Engineer: This site on a CAP family protein from Nocardia mixes aromatic and methionine side chains with histidines and charged groups. How does a minibinder cover such an oily surface without stranding polar groups away from water?

The target sequence is: MRFGRFLSLGVAALMATAVSGVGAATAQPSATCGGVSFAEDMLNAHNQRRAKHQSPPLVLDPTVTSTAQRWADKLLKKRELAHSVGTGYGENLFYMMGDQVTGFGVTKAWYDEIKDYDFNNPGYSQTTGHFTQVVWKNSQRLGVGIACDGTRSYAVANYDPAGNMGGVSSSDTSQHYRENVGRPS

The starting binder is: MAIEAPRTEDHTITFNLGSNSVRIRVFPRDGGEEQIAAKTFPINPADDYELTIDGKTLTLRRVER

Modelled complex:
């Protein structure tokens, strides 16, 4: 069985080298790499998972998307992996050596951290923070950025309001997570 | 933080960034779903790193900067 979720059909990253294309009908190397459906696929993958956790669907937001796209472009230009600062959004990042990524595959990589999440002790963890943001009930708007060259792919999801909200105590933090991260059905 | 790795035709490498860690996973490039190797490394976001893959062994070395 293939890991085509990260590379679509399991094709080599070299097969997904940017093909110079015409506008929105074909992928632009930096704005629409991962295919013209990348953002819609990511939204749909989020909402499929969110429904299992009793979370309302997200909607794609052009302003949040513009912010995510600018950050993805910057990450590629600098060849760095780092969170943005000062946006006020929640943020999930993904980096792959290769340029054949899909919105479904990236979302799965974030969501699969559910394996480490202890629903009996809700809270933040470095190994579960991407999952909790994907399903965070109070997040309403999604922005999606994707940038790649023939070697590197960067995906950025921004969430408004931000998820992973802590409180003034460990009890408050647990309550935020309990309220925003439902058990799967 | 920059992470450099030798590009090989044999692997797909994914990177999930946490606050002070990075989870690195290696898969067969030709569509196999078997994870070849995975390791979570502590990192300082201000530093740069180089990944080495030797069989199933992952090593993340800080690069002087």
């Amino acid at each position: 069985m293939r890991f085509g979720r990260f590379l679509s059909l399991g094709v080599a990253a070299l097969m997904a080298t940017a093909v110079s294309g015409v506008g929105a009908a074909t992928a632009q190397p930096s704005a629409t790499c991962g295919g013209v459906s990348f953002a819609e696929d990511m939204l749909n993958a989020h909402n499929q998972r969110r429904a299992k956790h009793q979370s309302p669907p997200l909607v794609l937001d052009p302003t949040v998307t513009s912010t995510a796209q600018r950050w993805a472009d910057k990450l590629l230009k600098k060849r760095e992996l780092a969170h943005s600062v000062g946006t006020g959004y929640g943020e999930n990042l993904f980096y792959m050596m290769g340029d054949q990524v899909t919105g479904f595959g990236v979302t799965k990589a974030w969501y699969d951290e559910i394996k480490d999440y202890d629903f009996n002790n809700p809270g933040y963890s470095q190994t579960t923070g991407h999952f909790t943001q994907v399903v965070w009930k109070n997040s309403q708007r999604l922005g999606v950025g994707i940038a790649c060259d023939g070697t590197r792919s960067y995906a950025v999801a921004n969430y408004d309001p931000a998820g992973n909200m802590g409180g003034v105590s460990s009890s408050d933090t647990s309550q935020h997570y309990r309220e925003n991260v439902g058990r799967p059905s | 933080m920059a992470i450099e790795a030798p590009r090989t035709e044999d692997h797909t490498i994914t990177f999930n960034l946490g606050s002070n860690s990075v989870r690195i996973r290696v898969f067969p490039r030709d569509g196999g779903e078997e994870q070849i190797a995975a390791k979570t490394f502590p990192i300082n976001p201000a530093d740069d790193y180089e990944l080495t893959i030797d069989g199933k062994t992952l090593t993340l070395r800080r690069v002087e900067r």

Analyst: The structures and binding outcomes here are all computational estimates, and none has been measured. The starting binder has no reliable placement on the target.

Engineer: What do the binder mutations Leu17Asn, in the first strand, and Glu33Trp, in a loop, do together?

Analyst: They are predicted to weaken binding. One removes a hydrophobic side chain and the other adds one, but neither design docks convincingly, so contacts cannot explain the result.

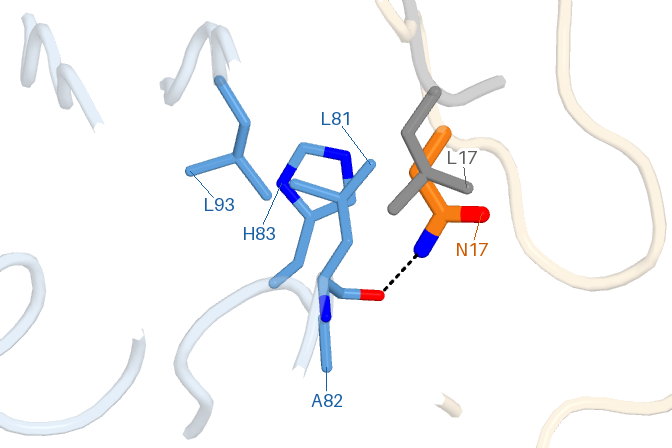
Leu17Asn, with the old side chain gray, the new one orange, and target residues Leu81, Ala82, His83 and Leu93 blue. Here and below, any dashes link polar atoms that lie close in one sampled model; the text goes by what most predictions agree on, which may be fewer bonds.

Engineer: And Phe27Val, in the second strand?

Analyst: Predicted affinity is about the same. Trading the ring for a small branched side chain leaves the placement uncertain, and the starting binder remains the parent.

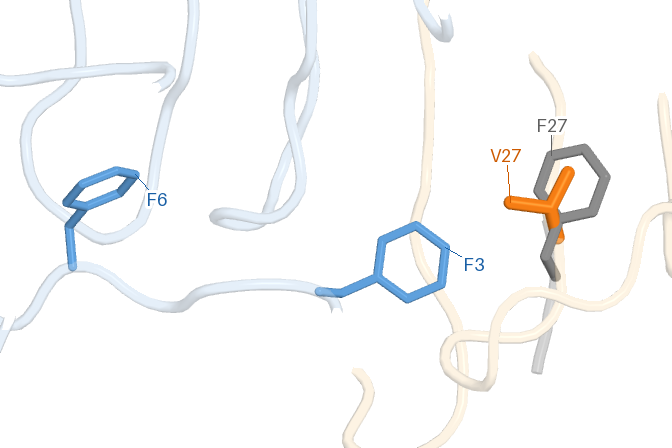
Phe27Val with target residues Phe3 and Phe6.

Engineer: What about Gly31Val with Gly32Trp?

Analyst: Predicted affinity falls. Replacing two glycines may restrict how their loop bends, though there is no dependable interface to check that against.

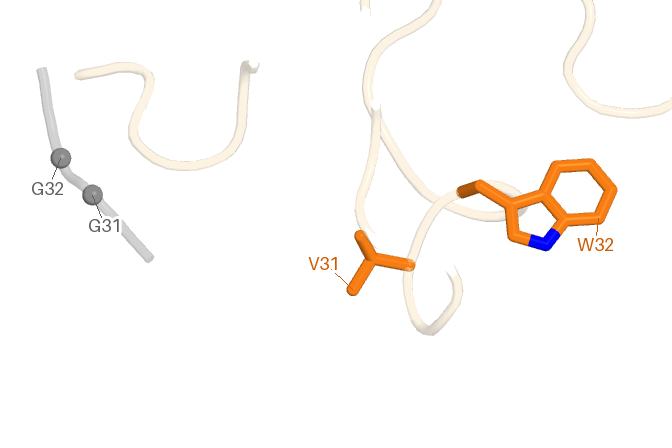
Gly31Val and Gly32Trp, with the old binder overlaid on the new pose and no target residue near enough to draw.

Engineer: How does Phe15Arg in the first strand fare with Asp30His in a loop?

Analyst: The pair is predicted to weaken binding. It removes an aromatic ring and makes the net charge more positive, but with the docking still unresolved, the cause is unclear.

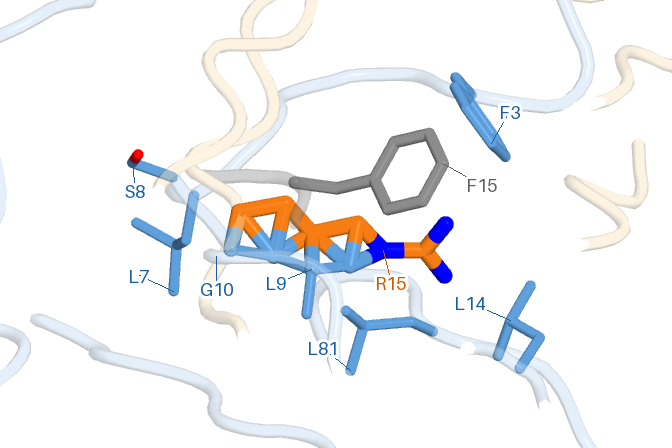
Phe15Arg with target residues including Phe3, Leu7, Leu14 and Leu81.

Engineer: And Thr12Val, in the first strand, with Glu33Leu?

Analyst: Predicted affinity falls here too. Both positions become hydrophobic without giving the binder a definite seat, so the parent is unchanged.

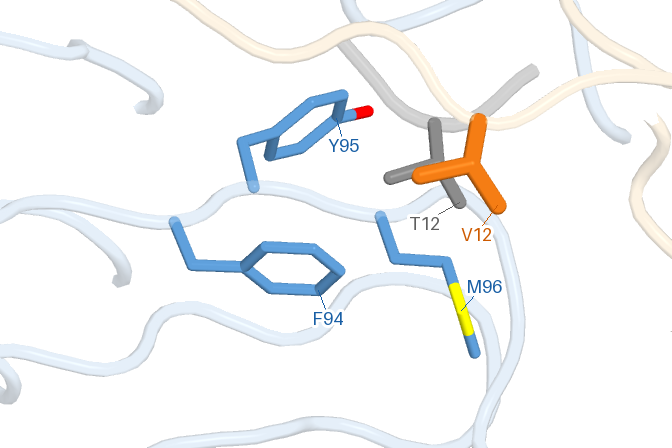
Thr12Val near target Phe94, Tyr95 and Met96, with the old binder overlaid on the new pose.

Engineer: What does Thr12Ile with Phe15Met do?

Analyst: It is predicted to strengthen binding, and this variant becomes the parent. A credible interface now appears. Binder Ile12 rests against target Met96, Gly98 and Asp99, while binder Met15 lies against target Tyr95 and shares a backbone hydrogen bond with it. That suggests strand pairing supported by hydrophobic side chains, although neither mutation can be credited alone.

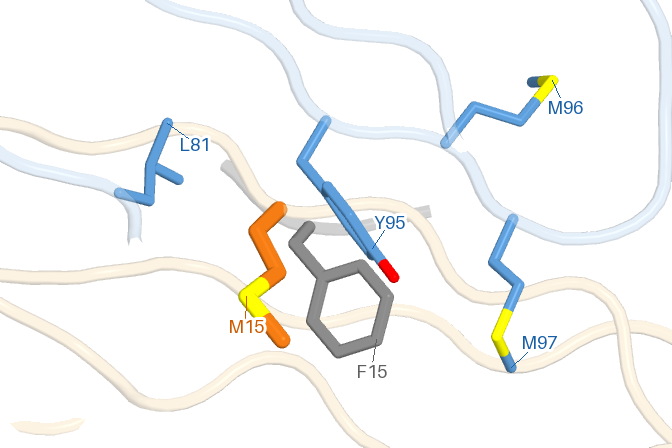
Phe15Met with target residues Leu81, Tyr95, Met96 and Met97.

Engineer: From that parent, what about Met15Tyr with the loop mutation Arg29His?

Analyst: Predicted affinity falls. In the parent, Met15 engages target Tyr95 and Arg29 grazes target Gly98, but the variant has no clear placement. Flexible methionine may fit where a rigid ring does not, though His29 could also be responsible.

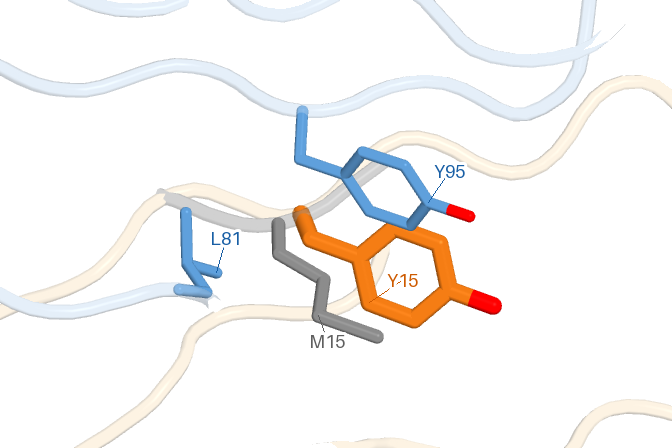
Met15Tyr with target residues Leu81 and Tyr95.

Engineer: How about Ile3Arg and Ser19Ile, both in loops?

Analyst: Predicted binding is essentially unchanged, and neither is kept. Binder position 3 makes no consistent contact either way. Ser19's hydrogen bond to target Tyr124 gives way to light contact with target His83 and Tyr124. The binder also sits differently, which obscures what that bond is worth.

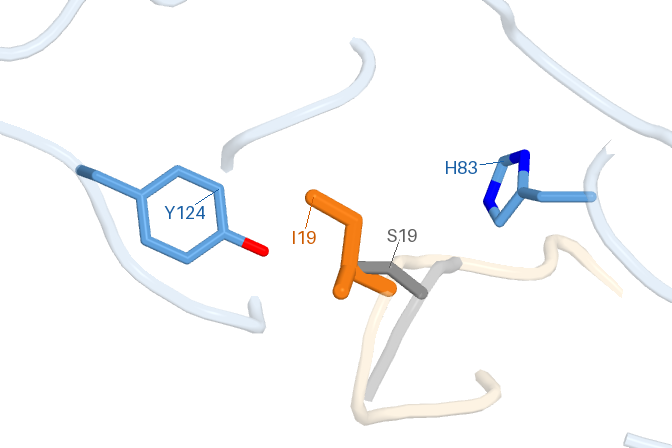
Ser19Ile near target His83 and Tyr124, with the old binder overlaid on the new pose.

Engineer: What happens with Ala5Trp, in the N-terminal loop?

Analyst: Predicted affinity falls sharply. Ala5 has no lasting contact with the target, yet with tryptophan the whole placement becomes unreliable. No lost alanine contact explains this; perhaps the large ring is hard to accommodate.

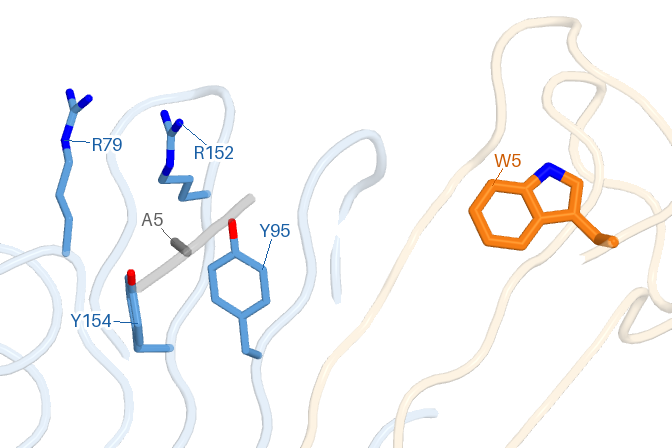
Ala5Trp overlaid on the parent's pose, with target Arg79, Tyr95, Arg152 and Tyr154.

Engineer: And Ile12Val with Arg25Trp, in the second strand?

Analyst: Together they are predicted to weaken binding greatly, and the docking becomes uncertain. Valine shortens the side chain that meets target Met96, Gly98 and Asp99, while tryptophan adds bulk where Arg25 only brushes target Ala109. Either could be the cause.

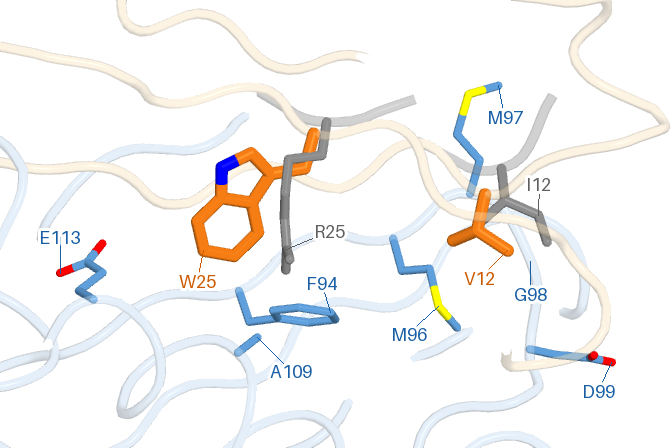
Ile12Val and Arg25Trp with target residues including Met96, Gly98, Asp99 and Ala109.

Engineer: What about Thr14Tyr, in the first strand?

Analyst: It is predicted to weaken binding. Thr14 nestles against target Phe94 and Met96, whereas the tyrosine variant has no trustworthy pose. Threonine is compact and favors strands, so it probably suits this spot better than a ring.

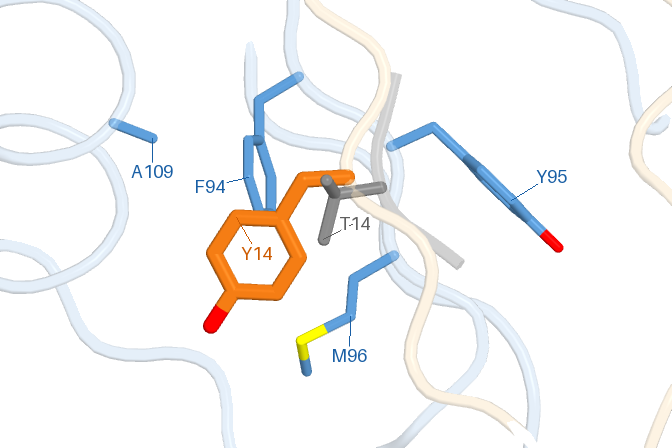
Thr14Tyr with target residues Phe94, Tyr95, Met96 and Ala109.

Engineer: And Asn16Gln, along the same strand?

Analyst: Predicted affinity rises greatly, making this the new parent. Asn16 lies against target Phe94. Gln16 instead meets target Ala109, Trp110 and His130 and forms a hydrogen bond to Glu113, all helical residues. One extra methylene apparently lets the same amide reach a polar partner while filling the space beside those rings.

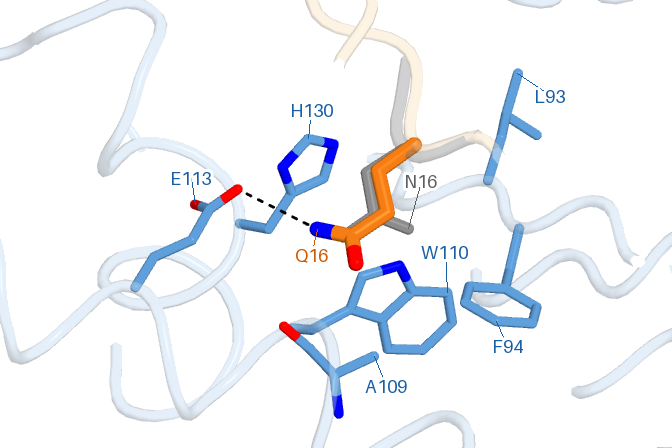
Asn16Gln with target residues including Phe94, Ala109, Trp110, Glu113 and His130.

Engineer: What do Ala5Met and Glu33Asp do?

Analyst: They are predicted to strengthen binding, and both are carried forward. Binder Met5 settles against target Met97, a contact alanine lacks, while position 33 has no persistent contact before or after. Added hydrophobic packing is the likelier reason, with methionine bending to fit where tryptophan may not, but no variant separates the two mutations.

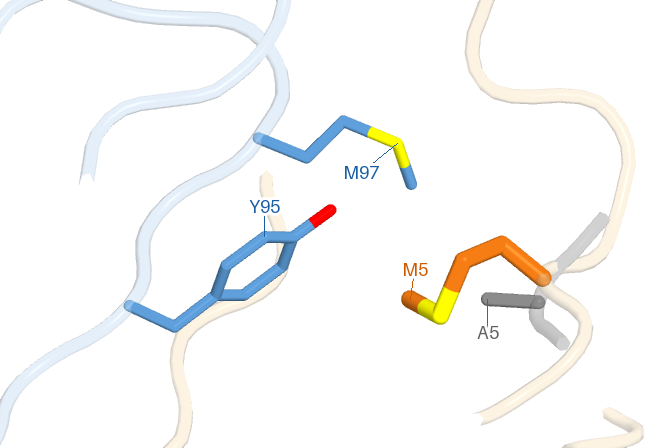
Ala5Met with target residues Tyr95 and Met97.

Engineer: How does Met1Ile, at the binder's N-terminus, fare with Arg25Lys?

Analyst: Predicted affinity falls. Ile1 keeps the backbone hydrogen bond with target Leu81, and Lys25 loses only a glancing contact with target Ala109. Such small differences do not clearly explain the drop.

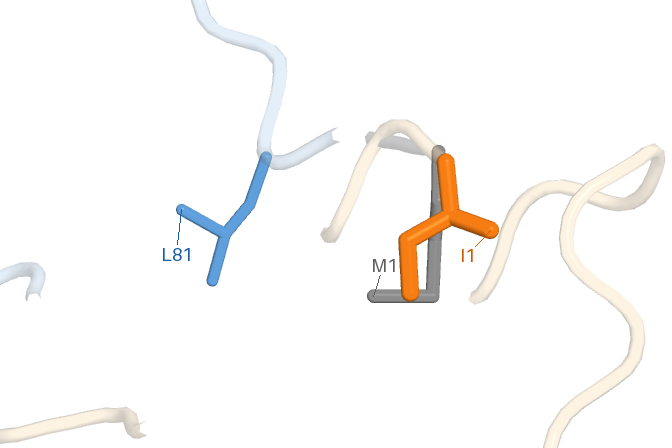
Met1Ile with target residue Leu81.

Engineer: And Met1Arg with Ser19Leu?

Analyst: That pair is predicted to weaken binding, so the parent stays. The binder shifts, and Arg1 merely skims target Glu80 and Leu81, without the backbone hydrogen bond. Ser19 now lightly touches target His83, Tyr124 and Gln126 in the parent, and Leu19 keeps only the first two. The lost bond may contribute, though the Ile1 variant suggests that keeping it is not enough.

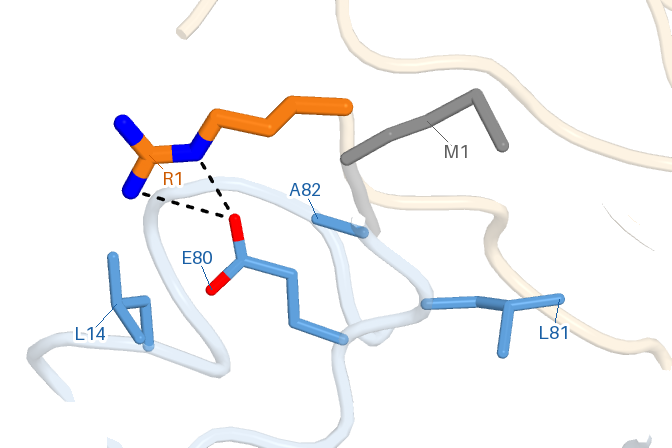
Met1Arg near target Leu14, Glu80, Leu81 and Ala82, with the old binder overlaid on the new pose.

Engineer: Which design is best overall?

Analyst: The one carrying Ala5Met, Thr12Ile, Phe15Met, Asn16Gln and Glu33Asp. It is predicted to bind far more strongly than the start, and its interface is modelled with confidence.

Its sequence is: MAIEMPRTEDHIITMQLGSNSVRIRVFPRDGGDEQIAAKTFPINPADDYELTIDGKTLTLRRVER

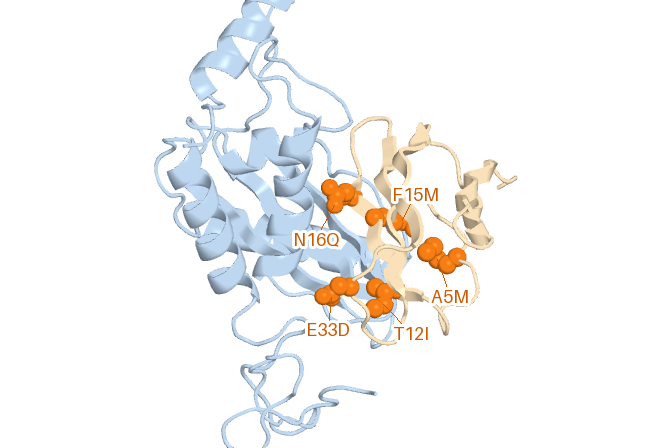
The final complex, with the target pale blue, the binder pale orange and the side chains that differ from the start as orange spheres.

Engineer: So what does this target want from a binder?

Analyst: The predictions favor a strand, binder residues 12 to 17, paired with the target's own. Binder Ile13 and Met15 make backbone hydrogen bonds with target Met97 and Tyr95, respectively. Along that strand, the favored side chains are hydrophobic Ile12 and Ile13, compact Thr14, flexible Met15, and Leu17, which covers target Leu81, Ala82, His83 and Leu93. The clearest single preference is Gln16, an amide long enough to reach target Glu113.

Around the edges, binder Met5 adds flexible packing against target Met97, binder Met1 bonds to the backbone of target Leu81, and binder Asn20 and Ser21 hydrogen-bond to target Gln126. Binder Arg23 sits near target Lys115, a possible repulsion that no variant tests.

The predictions argue against tryptophan at binder position 5 and tyrosine at 14. More tentatively, since these changes come in pairs, they also disfavor an aromatic ring at 15, valine at 12, and replacing Met1 or Arg25.